Scientist: The target is Protein LURP-one-related 7 from Arabidopsis thaliana: MADSETPYHPDPEDLRRIPVDLFASKKLPGLSSGDLGFADSSEHLVFILRKSSSSLKSLLDSSGVPLFSISRLHNGVWELHKGDVEKRKDLVLTVKRTSKRFSKTESEVSFAGESSENLVIKGVPFQKSCTIYSQDSIVAQTSLMYKLRQIYVGRSKFRLTIFPGSIDHSLVVAMVAIFLQG

The starting binder is a nanobody: ELQLVESGGGLVQAGGSLTVSCAASGFTFDDYAMGWSRQAPGKERELVAGITSGGSTYYADTVKGRFTISRDNAKNTLYLQMNSLKPEDTAMYYCAADEYFGEWSSDYFDYWGQGTQVTVSG

Backbone model:
Amino acid sequence: MADSETPYHPDPEDLRRIPVDLFASKKLPGLSSGDLGFADSSEHLVFILRKSSSSLKSLLDSSGVPLFSISRLHNGVWELHKGDVEKRKDLVLTVKRTSKRFSKTESEVSFAGESSENLVIKGVPFQKSCTIYSQDSIVAQTSLMYKLRQIYVGRSKFRLTIFPGSIDHSLVVAMVAIFLQG
Amino acid sequence: ELQLVESGGGLVQAGGSLTVSCAASGFTFDDYAMGWSRQAPGKERELVAGITSGGSTYYADTVKGRFTISRDNAKNTLYLQMNSLKPEDTAMYYCAADEYFGEWSSDYFDYWGQGTQVTVSG
Repeated sequence: MADSETPYHPDPEDLRRIPVDLFASKKLPGLSSGDLGFADSSEHLVFILRKSSSSLKSLLDSSGVPLFSISRLHNGVWELHKGDVEKRKDLVLTVKRTSKRFSKTESEVSFAGESSENLVIKGVPFQKSCTIYSQDSIVAQTSLMYKLRQIYVGRSKFRLTIFPGSIDHSLVVAMVAIFLQG
Repeated sequence: ELQLVESGGGLVQAGGSLTVSCAASGFTFDDYAMGWSRQAPGKERELVAGITSGGSTYYADTVKGRFTISRDNAKNTLYLQMNSLKPEDTAMYYCAADEYFGEWSSDYFDYWGQGTQVTVSG
């Protein structure tokens, strides 16, 4: 007898139809020295990118709890694992560069366990230019924050817009962080 | 402390080639995005080339196809190979570094060297 035959109802979060903006910066309230923060429009931290050891980095939530570890393999492929760098768990995805023409780079994201749909990332990493595609749809896109009056000493500021969809925002941020480093 | 020291500048004839280099110390070089900026007399500083920690490159349109940025992480050294040099390439060339991502403008890098002069005659 199947006790789960009750009709499935859509997740209420599927009813959200607006893009989410995150702002990357090295200087935000509550951010430790040496970290890169991703904050909402009120400067409240949402995610933290932290260098752990050597070439390993961690993506943390706003409370500093490790969500993912980011590592680059010798062959240039990037891996994202659940958990802290010290006790890495399941592989979540890999990112591999598939094309490089002058300054333009393309990479492919492959999710672990399923071979159905890969994502494509296109942009110019050095200029913080990054667009993530799921086939014909844009998942997320970076843009530079620019104000004529703001002549500031070099800060790694940019805006990440995440469009409505099924991909977890922490995964989007991790993919952007990987692409812009590599 | 973090130091960036440029070298290899000099006088070169138009159409010639020159390589400038930047020796880095006091930090984990592999983790930094690096760049070359230049400043000609009476002009604003201009980012001419950049390279991420993962090796992805950027070139300004004015040097694309003529200049090549590269890094040797084993030697903590950044290079700029300049070919087909023109008199308008005459400038002080500066090495720059940023821990996570390079900036689109040279004014936003966290660390800078003292510069090396490149003069193109003809």

Where does it sit?

Colleague: Its CDR2 loop lies against target Pro125, Phe126 and Gln181. In CDR3, binder Tyr100 rests by target Leu36 and Leu49, and binder Phe101 by target Phe158 and Leu180. Target Lys26 and Lys51 form salt bridges with the binder. Numbering is sequential along each chain and follows no antibody scheme. All structures and binding effects here are computer predictions, not laboratory measurements.

Scientist: What does the binder mutation F109S do?

Colleague: Phe109, in CDR3, rests against target Phe126. With serine there, the variant ranks about level with the start, which stays the best design so far. Ser109 has no lasting contact, while binder Ser37 and Arg45 now meet target Tyr152, which may offset the loss.

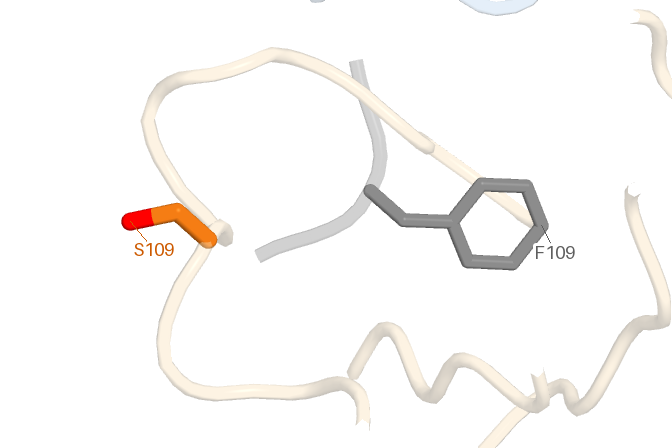
F109S, with the old binder overlaid on the new pose, the old side chain gray and the new orange; target residues, blue in other close-ups, are too distant to draw. Here and below, any dashes link polar atoms that lie close in one sampled model; only those that persist from model to model count as bonds in the text.

Scientist: What about S53E+Y100W?

Colleague: Ser53, in CDR2, hydrogen-bonds to target Arg72 and Gln181. Binder Tyr100 bonds to the backbone of target Gly34 and lies against Asp35, Leu36, Leu49 and Lys57. The modelled interaction gets much stronger, and both mutations carry forward.

Trp100 keeps those partners and adds target Lys26, Arg50 and Lys51. Glu53 bonds through its backbone to the same two residues as serine and also nestles against Gln181. The larger indole ring plausibly covers more of the leucines and lysine stems, and an acid may suit these basic surroundings, but neither mutation is tested alone.

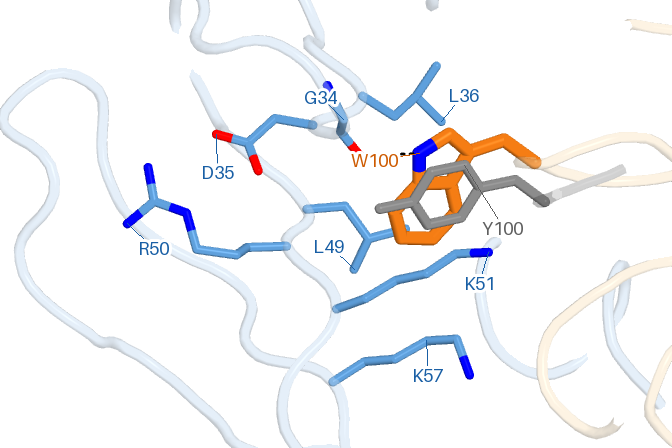
Y100W with target Gly34, Asp35, Leu36, Leu49, Arg50, Lys51 and Lys57.

Scientist: And E99Q+D107E on top of that?

Colleague: Both are in CDR3. The backbone of Glu99 bonds to target Lys51, and Asp107 only grazes target Arg149. The ranking hardly moves, so neither is kept. Gln99 retains the bond and adds one to target Gly34, while Glu107 finds no stable partner. A backbone bond needs no side-chain charge, which may explain the tolerance at 99.

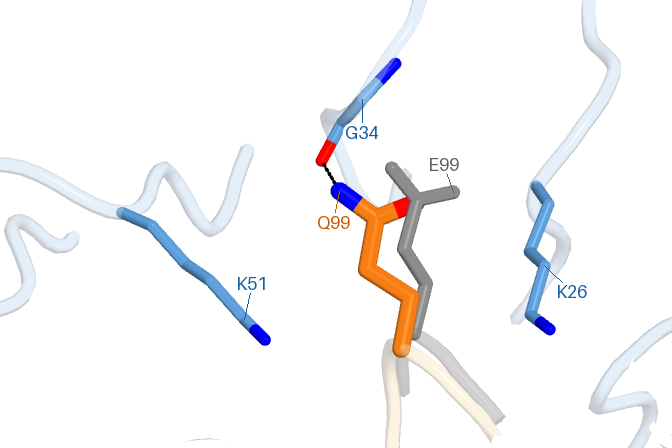
E99Q with target Lys26, Gly34 and Lys51.

Scientist: How does S106Y fare?

Colleague: Ser106, also in CDR3, has no regular contact with the target. The modelled interaction is essentially unchanged, and serine stays. Tyrosine makes no lasting contact either, so its ring probably has nothing to cover.

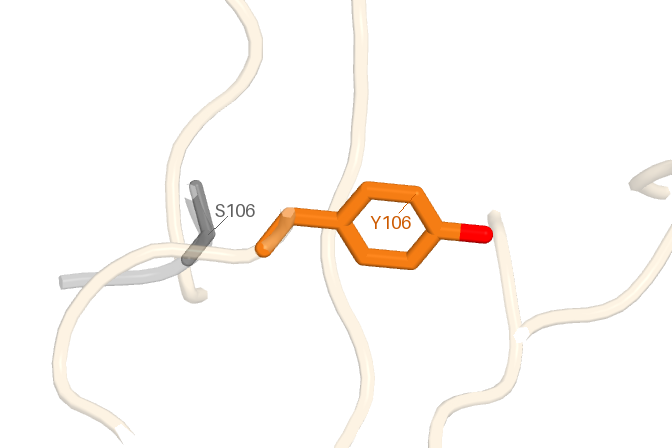
S106Y, with no target residue near enough to draw.

Scientist: What happens with G35A+E99Q+E103T+W104S?

Colleague: Gly35, in CDR1, has no consistent contact, and Glu99 has its backbone bond to target Lys51. In CDR3, Glu103 forms salt bridges with target Lys128 and Lys157, and Trp104 lies against target Gln127, Leu144 and Tyr146. This variant ranks higher and becomes the best design so far.

Ala35 brushes target Phe126, Gln99 keeps its bond, and Ser104 only skims target Gln127 and Leu144. Thr103 trades the salt bridges for a backbone-to-backbone bond with target Phe126, while binder Glu53 gains salt bridges to target Lys57 and Arg72. Smaller side chains may let the loop's backbone settle closer, though the gain belongs to all four mutations together.

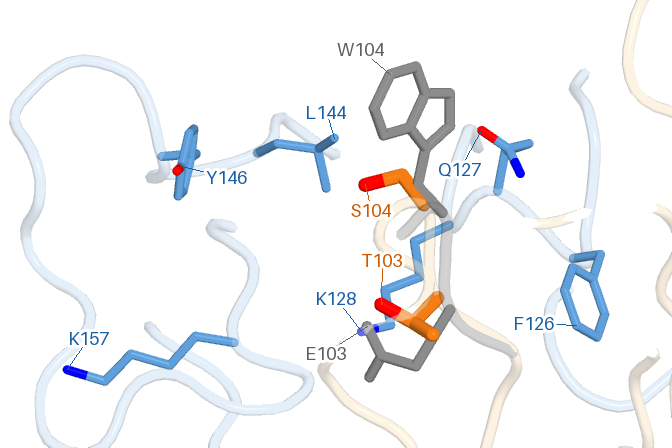
E103T+W104S with target Phe126, Gln127, Lys128, Leu144, Tyr146 and Lys157.

Scientist: From there, what does S106W+D107Q do?

Colleague: Neither Ser106 nor Asp107 holds a target contact. The result is roughly a tie, and the pair is dropped. The new side chains also lack steady partners, and the contacts gained and lost elsewhere may cancel out.

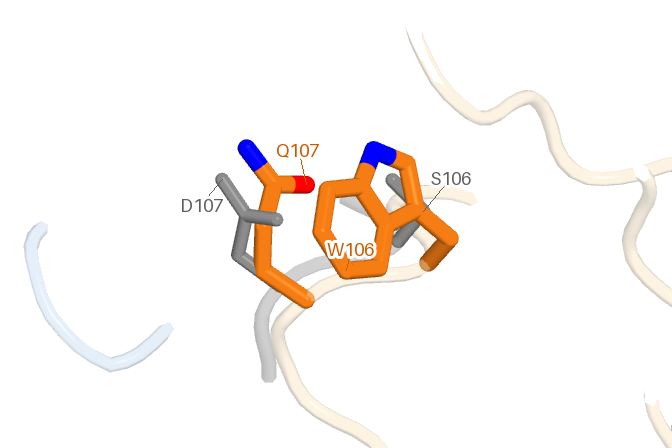
S106W+D107Q, with no target residue within drawing range.

Scientist: And T103S+S105G?

Colleague: Thr103 has its backbone bond to target Phe126, while Ser105, further along CDR3, has no fixed partner. There is little change in rank, so the best design so far stands. Ser103 preserves the bond, and Gly105 just reaches target Arg155. Threonine's methyl group appears unnecessary for that bond.

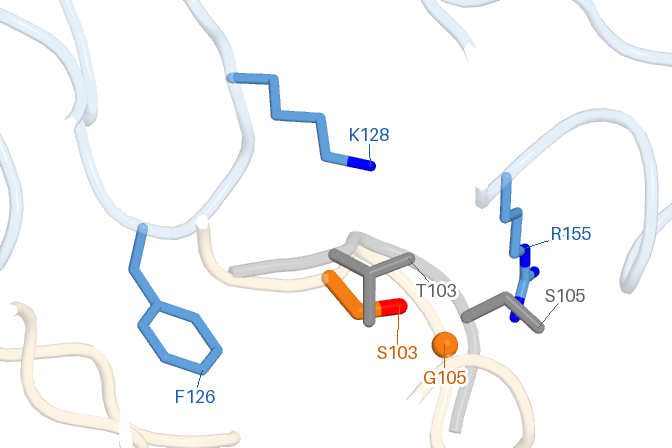
T103S+S105G with target Phe126, Lys128 and Arg155.

Scientist: What about D107E alone?

Colleague: Asp107 has no persistent contact here. The modelled interaction stays about as strong, and the mutation is not retained. Glu107 does form a salt bridge with target Lys128 and a hydrogen bond with Tyr146, but CDR2 loses some contacts with target Arg72, Arg97 and Gln181. A gain in one loop may be paid for in another.

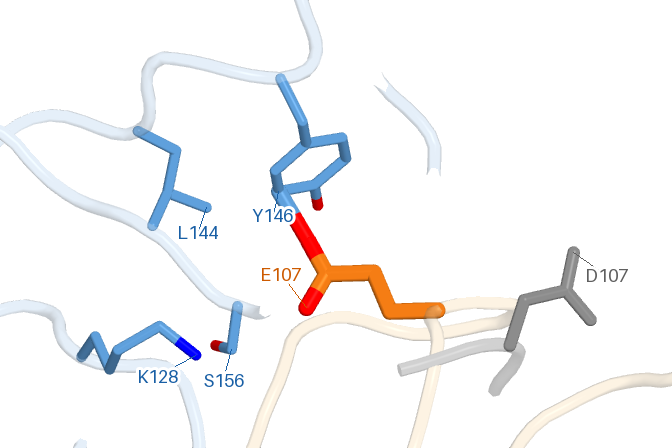
D107E with target Lys128, Leu144, Tyr146 and Ser156.

Scientist: How does F27R+T103S+D107Q compare?

Colleague: Phe27, in CDR1, and Asp107 lack stable target contacts, and Thr103 bonds to the backbone of target Phe126. The combination ranks higher, so all three carry forward. Ser103 keeps the bond, while Arg27 and Gln107 remain unengaged, so the contacts do not explain the gain. T103S and D107Q each appear in an earlier tie, but with other partners, so F27R cannot take sole credit.

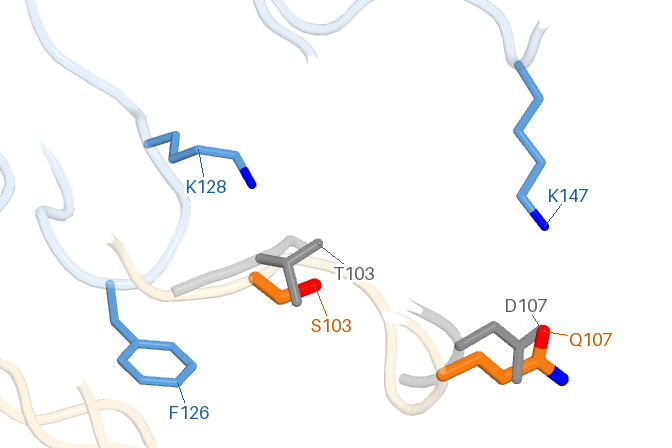
T103S+D107Q with target Phe126, Lys128 and Lys147.

Scientist: What comes of S103D+S105G+S106W?

Colleague: Ser103 holds that backbone bond, and Ser105 and Ser106 have no regular partners. The modelled interaction gets slightly weaker, and the serines stay. Asp103 exchanges the bond for a salt bridge with target Lys128, Trp106 leans on target Tyr146, and Gly105 engages nothing. The new contacts may not repay the lost bond or the flexibility that glycine adds.

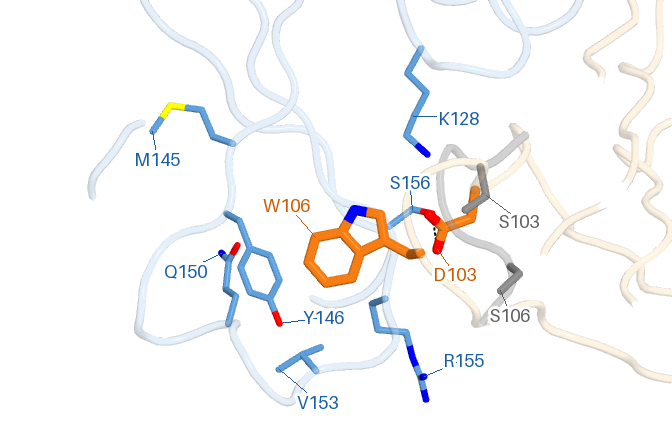
S103D+S106W with target residues including Lys128, Tyr146 and Arg155.

Scientist: And S105G+S106W+Q107K?

Colleague: None of the three old residues touches the target consistently. This variant ranks lower and is set aside. Gly105 grazes target Lys128, while Trp106 and Lys107 find no lasting contact. A looser loop or extra positive charge near a basic surface could be responsible, but the contacts do not settle it.

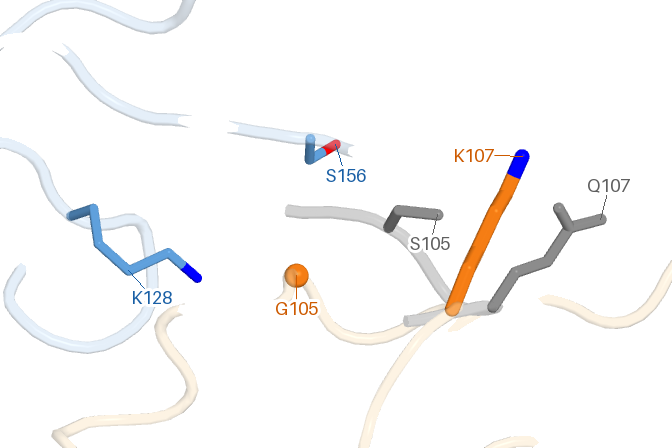
S105G+Q107K with target Lys128 and Ser156, the old binder overlaid on the new pose.

Scientist: What does S105G+Q107W do?

Colleague: Ser105 and Gln107 start without firm target contacts. Replacing them makes the modelled interaction weaker, so both stay. Neither new residue gains a steady partner, which leaves the drop unexplained by contacts.

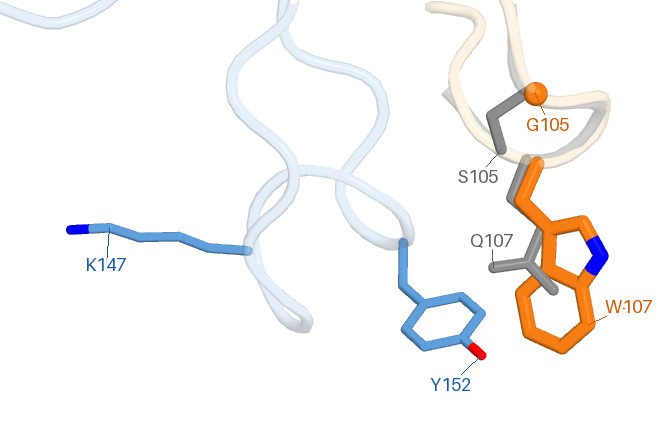
S105G+Q107W with target Lys147 and Tyr152.

Scientist: How about S104Y+S105G+S106W?

Colleague: Ser104 lightly touches target Gln127 and Leu144, and the other two serines are unengaged. The variant ranks slightly lower and is not kept. None of the new residues settles against the target, so the aromatic rings seem to add bulk without useful packing.

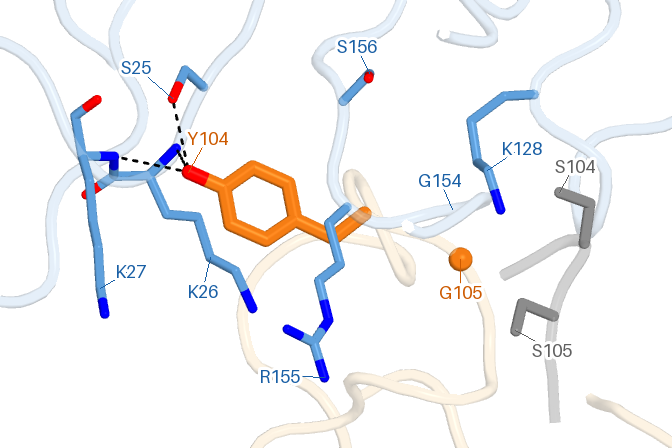
S104Y+S105G with target residues including Lys26, Lys128 and Arg155, the old binder overlaid on the new pose.

Scientist: And S104A+S105G+S106W?

Colleague: Of these same serines, only Ser104 brushes the target. The modelled interaction comes out a little weaker, leaving the best design so far in place. Ala104 takes over the backbone bond to target Phe126 from binder Ser103, while Gly105 and Trp106 make no stable contact, so the loop may have shifted. S105G is common to the lower-ranking variants, but it is never tested alone and also appears in a tie.

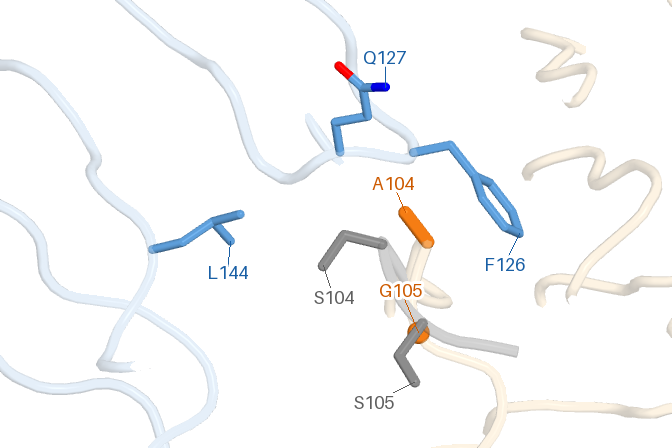
S104A+S105G with target Phe126, Gln127 and Leu144.

Scientist: Which design is best overall?

Colleague: The one carrying F27R+G35A+S53E+E99Q+Y100W+E103S+W104S+D107Q relative to the start. It ranks far higher than the starting nanobody, and its interface is predicted with confidence. Its sequence is: ELQLVESGGGLVQAGGSLTVSCAASGRTFDDYAMAWSRQAPGKERELVAGITEGGSTYYADTVKGRFTISRDNAKNTLYLQMNSLKPEDTAMYYCAADQWFGSSSSQYFDYWGQGTQVTVSG

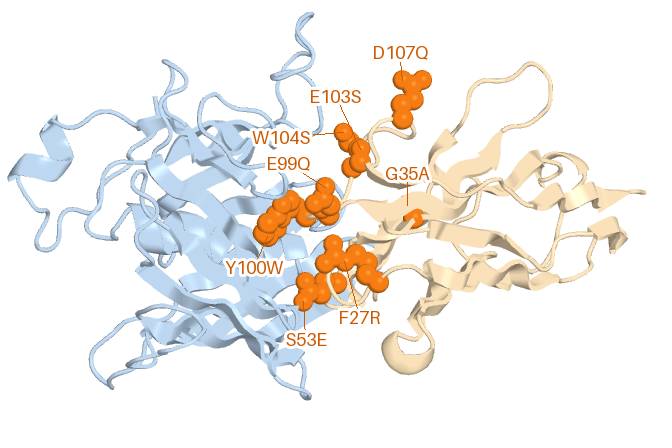
The whole final complex, with the target pale blue, the binder pale orange and side chains that differ from the start as orange spheres.

Scientist: So what does this target want from a binder?

Colleague: The predictions favor two aromatic anchors in CDR3: Trp100 against target Leu36, Leu49 and neighboring basic residues, and Phe101 against target Phe158, Ala177 and Leu180. Binder Leu47, Thr52, Tyr58 and Phe109 surround target Phe126, although serine is tolerated at 109.

They also favor acids facing lysines: binder Asp31 with target Lys51, Glu53 with target Lys57, and Asp98 and Asp110 with target Lys26. Backbone bonds tie binder Glu53 and Gly54 to target Gln181, and binder Gly102 and Ser103 to target Lys128 and Phe126. The highest-ranking designs have small, uncharged polar residues at 103 and 104.

The predictions give no reason to add bulky rings at binder 106 or 107, and they lean against combining Gly105 with such rings. A new salt bridge is worth judging by what the rest of the interface gives up for it.